# A minibinder for a Marinimicrobium DNA transformation protein

The binder covered a patch of strands and loops on a DNA transformation protein from Marinimicrobium, a surface where hydrophobic side chains lay among arginines and exposed backbone groups.

Target sequence: MSVSQPALSRALHHLSQVAPVSYRRIFAGIGLYHQQHLFAIMADDRLYFRVDDASRQPYLDRAMPALQPRGAGSSVSHFYQLPDVVLEDSSELLFWMRAAVEASQAPLPEPAYVTAPTQSPVRRFSAG

Starting binder: QDFPMSPALRQQYDDMEASMREQFGDSPVARRFKRELYRRLARMRSDAARIQFLFQAYLNFLQENPQ

This is the structural model for those sequences.
């Protein structure tokens, strides 16, 4: 198990003071949701928040690491470890969690070989 | 399977399958995702790339298929 009960309970304690949070086991850890949005992941007892281009810099400024699954070739640049000082300060946590929920409303980008083609009408109707 | 999986990739793939079975059963959307995922993993050149892709693809699947 990559997430211990004490770590999960601590994270839920702080997060739930700010907004309703549910969780679900996923294969690499715990997914954390606000309503239907997966805004955070716990893995290896660390808490990672979803970011986008607008919200990434505060994590970088504090040298927080991006999530890197065990054995992966590189990190997942859309999830960064939340600083403990932020987790423990409810007023700061509110701002960071709002940004994570907002970022979580967009899909993660994939490499060019990754998905079945999008169902873009332009490609279906363009002359080749 | 047409490509050899390392023990680390095999473990993560099996864990993903167990999680999907628990959440989605044998639904058509889960079967389609696994078929496409396998096809993409087979085209990659390293298990490090495969593990990263598996993780990102599964997170996107969860986001697109909320319970």
């Amino acid at each position: 198990m990559s997430v211990s009960q004490p770590a999960l309970s601590r994270a839920l304690h702080h997060l739930s003071q700010v907004a309703p949070v549910s969780y679900r086991r996923i294969f690499a850890g715990i997914g954390l949701y606000h309503q239907q949005h997966l805004f955070a992941i716990m893995a290896d007892d660390r808490l990672y928040f979803r970011v986008d281009d607008a919200s990434r810099q505060p994590y970088l400024d504090r040298a927080m690491p991006a999530l890197q699954p065990r054995g992966a070739g590189s990190s997942v640049s859309h999830f960064y470890q939340l600083p403990d000082v932020v987790l423990e300060d409810s007023s700061e946590l509110l701002f960071w969690m709002r940004a994570a929920v907002e970022a979580s409303q967009a899909p993660l980008p994939e490499p060019a070989y990754v998905t079945a083609p999008t169902q873009s009408p332009v490609r279906r109707f363009s002359a080749g | 399977q047409d490509f050899p999986m390392s023990p680390a990739l095999r473990q993560q793939y099996d864990d993903m399958e167990a999680s999907m079975r628990e959440q989605f059963g044998d639904s058509p959307v889960a079967r389609r995702f696994k078929r496409e995922l396998y096809r993409r993993l087979a085209r990659m050149r390293s298990d490090a790339a495969r593990i990263q892709f598996l993780f990102q693809a599964y997170l996107n699947f969860l986001q697109e298929n909320p319970q």

The 67-residue binder began with its first helix along the target's Arg24 to Phe27, and its third helix across the neighbouring strands and loops. Each variant was made from the working design, meaning the best one up to that point, and compared with it. Nothing was measured in a laboratory: the structures and outcomes were all computed.

## 1. Proline in place of Ala57

Binding was predicted to worsen with proline in place of Ala57. This third-helix alanine had no steady target contact. Proline reached the target's Glu110, but the binder's Gln12 and Ala48 lost hydrogen bonds to the target backbone. Lacking an amide hydrogen, proline probably disturbed the helix, and the edit was dropped.

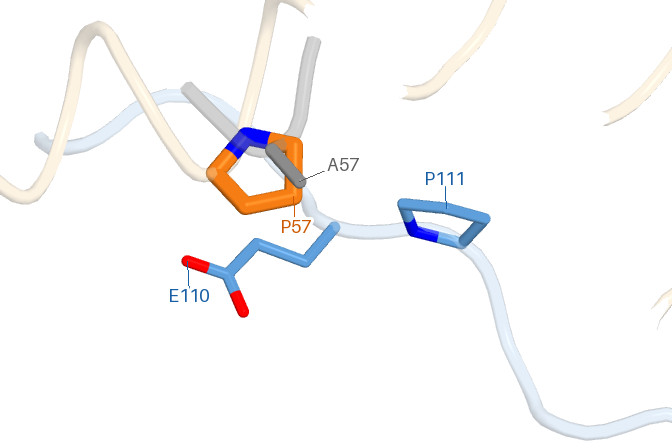
Proline (orange) in place of Ala57 (gray), with the target's Glu110 and Pro111 in blue. Here and below, any dashes link polar atoms that lie close in one sampled model; the text follows the consensus of the predictions, so the two can differ.

## 2. Asparagine in place of Gln23

Within the binder's first helix, asparagine in place of Gln23 increased predicted affinity. Both residues lay against the target's Arg24, but asparagine also hydrogen-bonded to the backbone of Arg25, as the binder's Ser19 now did too. The shorter amide seemed to fit this target strand better, and it joined the working design.

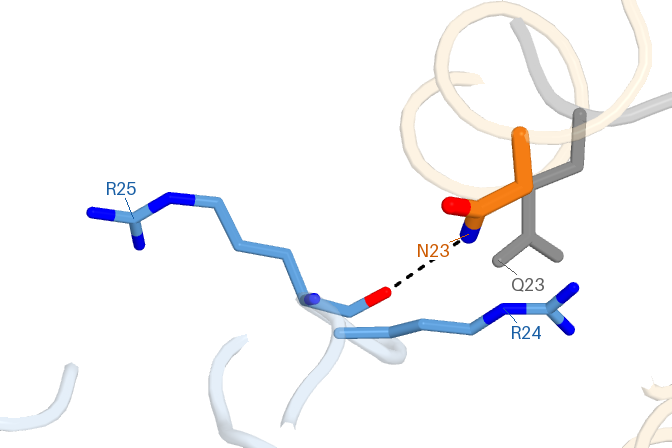
Asparagine in place of Gln23, with the target's Arg24 and Arg25.

## 3. Lysine in place of Leu59

For the variant with lysine in place of Leu59, the modelled interface bound far worse. From the third helix, leucine nestled among the target's Leu38, Ile41, Phe79 and Leu108. Lysine kept those neighbours and added Ile26, so the likely cost was burying a charge in a hydrophobic pocket. Leucine stayed.

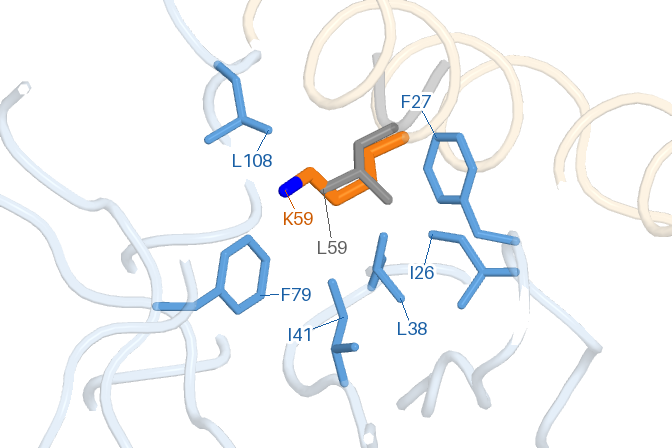
Lysine in place of Leu59, with the target's Ile26, Leu38, Ile41, Phe79 and Leu108.

## 4. Asparagine in place of Gln56

Think of asparagine in place of Gln56 as a predicted upgrade to binding. This third-helix position kept its hydrogen bond to the backbone of the target's Pro109 while trading contact with Pro111 for Leu108. The binder's Ala48 and Ile51 also gained contacts along the target's Pro69 to Ala72 loop, so the shorter side chain may have let the helix settle more snugly. The edit was carried forward.

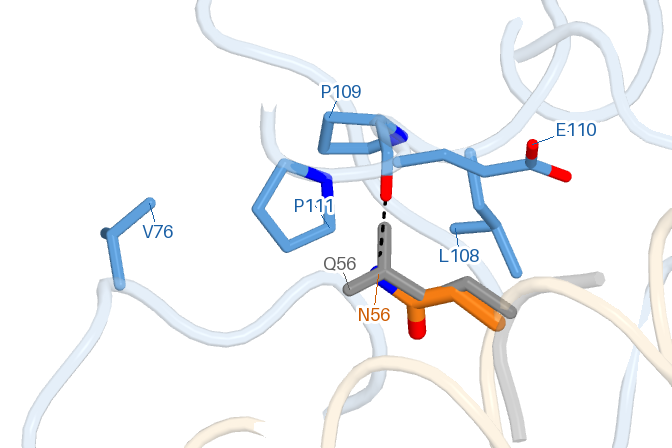
Asparagine in place of Gln56, with the target's Val76 and Leu108 to Pro111.

## 5. Valine in place of Phe55

With valine in place of Phe55, computed affinity stood below that of the working design. The ring had spread from the third helix across the target's Phe27, Leu67, Pro69 and Phe79, whereas valine reached only Phe27 and Pro69. It presumably left this hydrophobic hollow underfilled, and phenylalanine was retained.

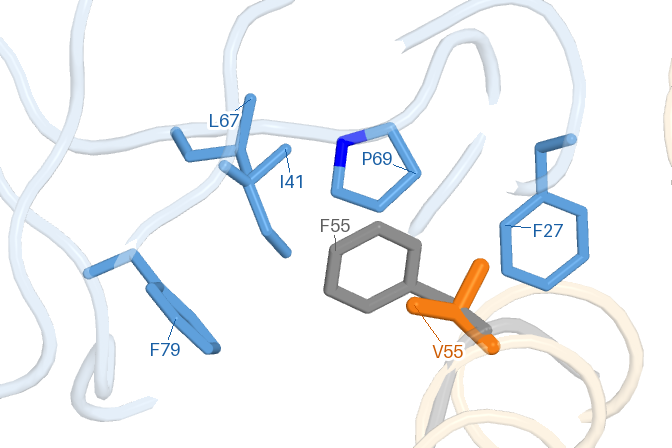
Valine in place of Phe55, with the target's Phe27, Leu67, Pro69 and Phe79.

## 6. Histidine in place of Arg40

Predicted binding held about steady with histidine in place of Arg40, in the second helix. Arginine formed a salt bridge with the target's Glu110 and leaned on Tyr113. Histidine lost the bridge, kept Tyr113 and picked up Phe125. Perhaps the bridge was worth little, or the new contact offset its loss. The working design kept arginine.

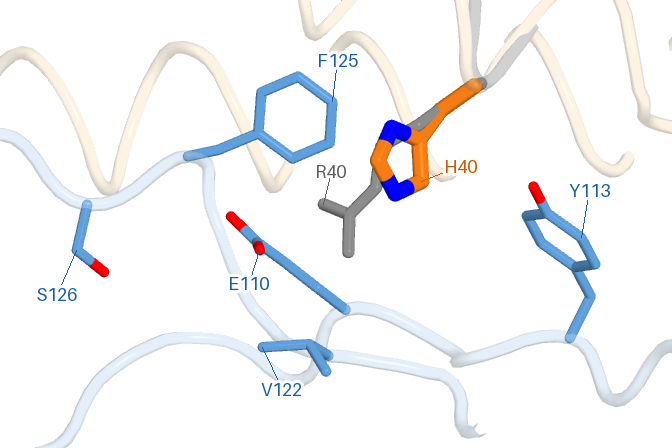
Histidine in place of Arg40, with the target's Glu110, Tyr113 and Phe125.

## 7. Isoleucines in place of Phe24 and Phe33

Within the binder, isoleucine in place of both Phe24 and Phe33 sharply decreased expected affinity. Phe24, in the first helix, had only grazed the target's Arg24, while Phe33, in the second, had no lasting target contact. Neither isoleucine made one, so direct contacts explained little. The rings may have supported the binder's own fold, and both were retained.

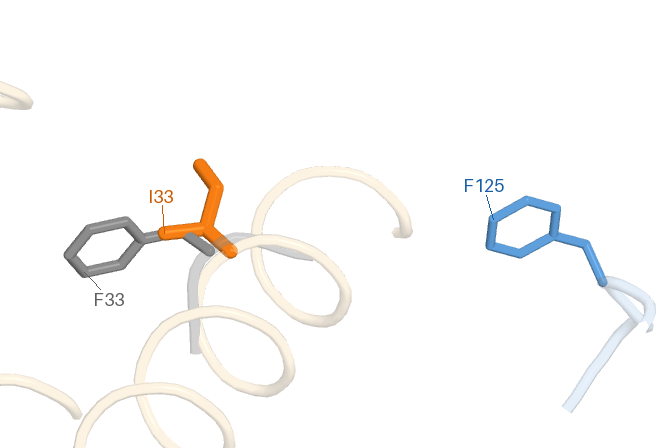
Isoleucine in place of Phe33, with the target's Phe125.

## 8. Tyrosine in place of Arg43, leucine in place of Asn60

The variant with tyrosine in place of Arg43 and leucine in place of Asn60 was predicted to bind far worse. In the second helix, position 43 merely swapped a faint contact with the target's Thr115 for one with Ala116. In the third, Asn60 had hydrogen-bonded to the target's Glu110 and Leu108 backbone, and leucine touched both residues without bonding. Losing those bonds was a plausible cause, though the pairing left the blame unassigned. Neither edit was kept.

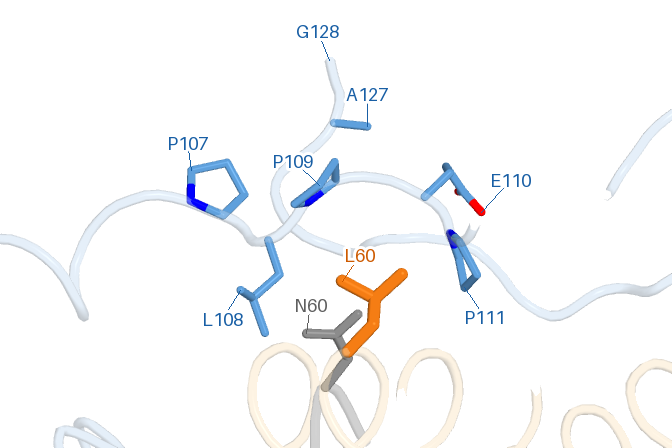
Leucine in place of Asn60, with the target's Pro107 to Pro111.

## 9. Lysine in place of Asn60

Lysine in place of Asn60 amounted to a downgrade in modelled binding. It preserved the hydrogen bond to the target's Leu108 backbone but lost the one to Glu110, along with the Pro107 contact. Although it lay against Pro109 and Glu110, it formed no salt bridge. As the leucine variant had hinted, this loop seemed to prefer a compact amide, and asparagine stayed.

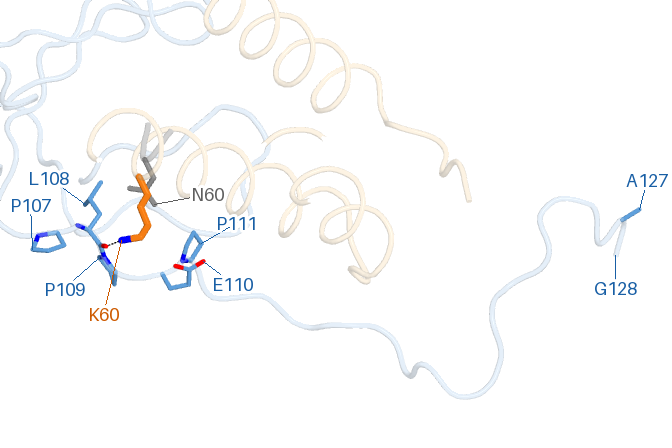
Lysine in place of Asn60, with the target's Pro107 to Pro111.

## 10. Tyrosine in place of Ser19

Predicted affinity with tyrosine in place of Ser19 fell below that of the working design. Like serine, tyrosine bonded to the target's Arg25 backbone and touched Ile26, and it added a hydrogen bond to Arg24 and contact with Phe27. However, its first-helix neighbour Asp15 came away from the target's Phe27 and Ala28, and the binder's Glu22 no longer rested on Arg25. The ring probably crowded a close-fitting seam, and it was not adopted.

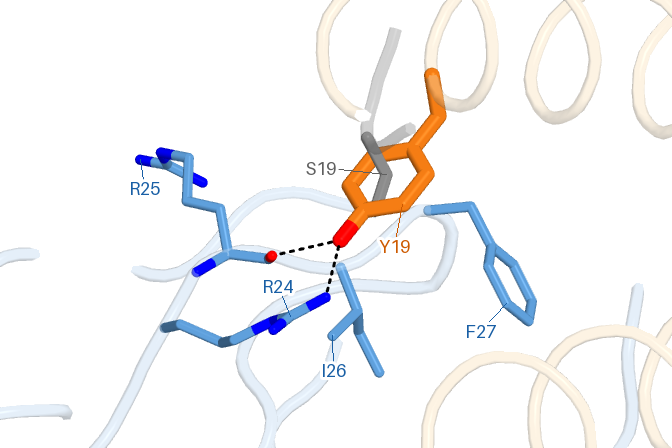
Tyrosine in place of Ser19, with the target's Arg24 to Phe27.

## 11. Tryptophan in place of Asn56, valine in place of Leu62

Computed binding worsened greatly with tryptophan in place of Asn56 and valine in place of Leu62, both in the third helix. Tryptophan spread along the target's Leu108 to Pro111 and added a backbone hydrogen bond, while valine left the target's Ile26 for Tyr33. The binder's Ser19 also lost its hold on the target strand. Either added bulk or shortened reach could have shifted the binder, and both edits were dropped.

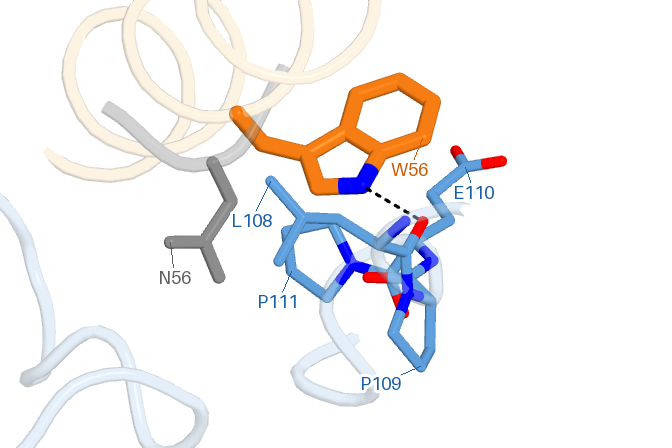
Tryptophan in place of Asn56, with the target's Leu108 to Pro111.

## 12. Aspartate in place of Asn23

Within the binder, aspartate in place of Asn23 decreased predicted affinity. It made a salt bridge with the target's Arg24, but both it and the binder's Ser19 lost their hydrogen bonds to the Arg25 backbone. Charged aspartate has asparagine's shape without its side-chain hydrogen donor. Taken with the glutamine result, this suggested that the backbone bonds mattered more than charge pairing. Asparagine remained.

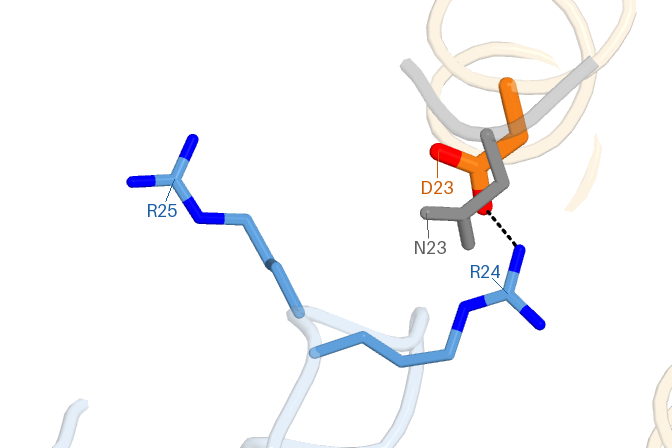
Aspartate in place of Asn23, with the target's Arg24 and Arg25.

## 13. Leucine in place of Gln12, tyrosine in place of Met44

For the variant with leucine in place of Gln12 and tyrosine in place of Met44, the modelled interface bound better. Leucine, in the first helix, rested on the target's Phe27 as glutamine had. In the loop after the second helix, methionine had only brushed the target's Tyr113, whereas tyrosine lay against Tyr113 and Pro111 and hydrogen-bonded to the latter's backbone. Either that anchor or a greasier partner for Phe27 could have helped. Both edits entered the working design.

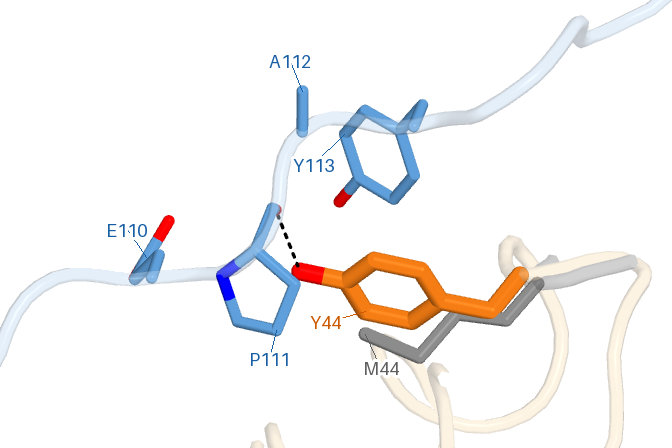
Tyrosine in place of Met44, with the target's Glu110 to Tyr113.

## 14. Lysine in place of Arg45

Think of lysine in place of Arg45 as roughly neutral for predicted binding. This loop arginine had skimmed the target's Thr115 and Ala116, and lysine made no persistent contact. With the charge preserved at the rim of the interface, little seemed to be at stake. The working design was unchanged.

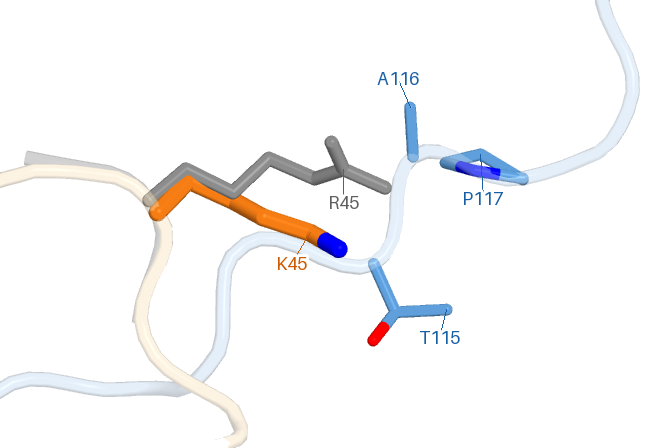
Lysine in place of Arg45, with the target's Thr115, Ala116 and Pro117.

## 15. Phenylalanine in place of Leu62

With phenylalanine in place of Leu62, expected affinity stood below that of the working design. Leucine had simply met the target's Ile26. Phenylalanine also reached Arg24 and Phe27 and made a backbone hydrogen bond to Tyr33, but the binder's Ser19 lost its Arg25 bond and Ile26 contact. The larger residue may have nudged the first helix out of position, and leucine was kept.

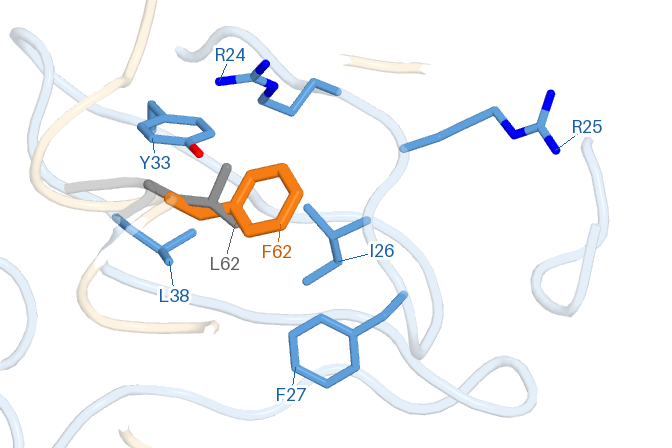
Phenylalanine in place of Leu62, with the target's Arg24, Ile26, Phe27 and Tyr33.

## 16. Glutamate in place of Asp15, isoleucine in place of Leu62

Binding was predicted to worsen with glutamate in place of Asp15 and isoleucine in place of Leu62. Glutamate kept contact with the target's Phe27 and Ala28 and added a salt bridge to Arg70. Isoleucine kept the target's Ile26 and added Arg24 and Tyr33. The binder's Ile51 lost touch with the target's Gly71, but the contacts gave no clear explanation. Neither edit was adopted.

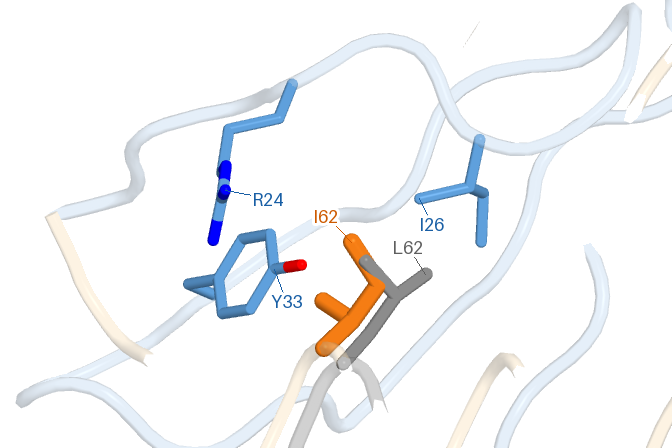
Isoleucine in place of Leu62, with the target's Arg24, Ile26 and Tyr33.

## 17. Lysine in place of Arg43, isoleucine in place of Leu62

Within the binder, lysine in place of Arg43 and isoleucine in place of Leu62 left computed affinity essentially unaltered. Lysine lay against the target's Tyr113 as arginine had, and isoleucine kept Ile26 while adding Tyr33. Isoleucine thus looked tolerable, casting suspicion on glutamate in the previous variant, though neither was tested alone. The working design stayed as it was.

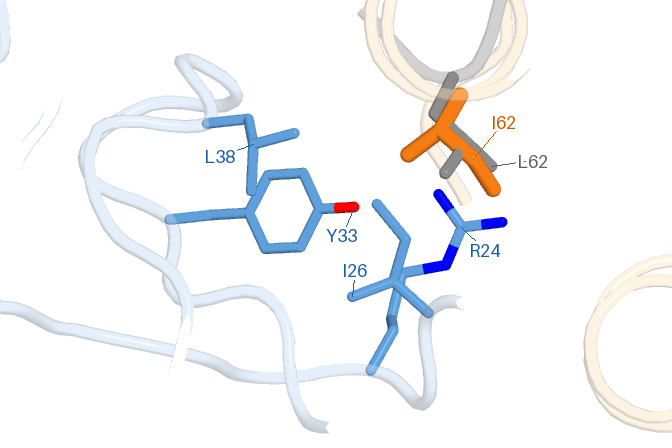
Isoleucine in place of Leu62, with the target's Arg24, Ile26, Tyr33 and Leu38.

## What this target wanted from a binder

The best design was variant 13, with leucine in place of Gln12, tyrosine in place of Met44, and asparagine in place of both Gln23 and Gln56. It was predicted to bind far better than the start, through a confidently modelled interface.

Final binder: QDFPMSPALRQLYDDMEASMRENFGDSPVARRFKRELYRRLARYRSDAARIQFLFNAYLNFLQENPQ

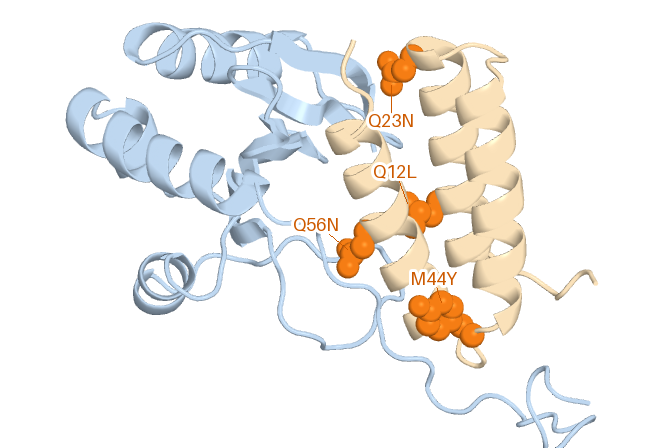
The whole final complex, with the target pale blue, the binder pale orange and the side chains that differ from the start as orange spheres.

The predictions favored a hydrophobic centre on the binder's third helix: a large aromatic at 55 against the target's Phe27, Leu67 and Pro69, leucine at 59 in the pocket around Ile41, and a medium-sized aliphatic at 62 beside Ile26. Around it they favored short, neutral polar side chains that bonded to target backbone, with the binder's Ser19 and Asn23 meeting Arg25, and its Asn56 and Asn60 meeting Pro109 and Leu108. The binder's Leu12 and Tyr44 were favored as a pair, covering the target's Phe27 at one site and Pro111 and Tyr113 at another.

In the binder, the predictions argued against a charge at 59, a small residue at 55, proline at 57, aspartate at 23, lysine at 60, aromatic bulk at 19 or 62, and replacing Phe24 and Phe33 together. Extra contacts and new salt bridges were no assurance of better predicted binding, especially when they came at the expense of existing hydrogen bonds to the target backbone.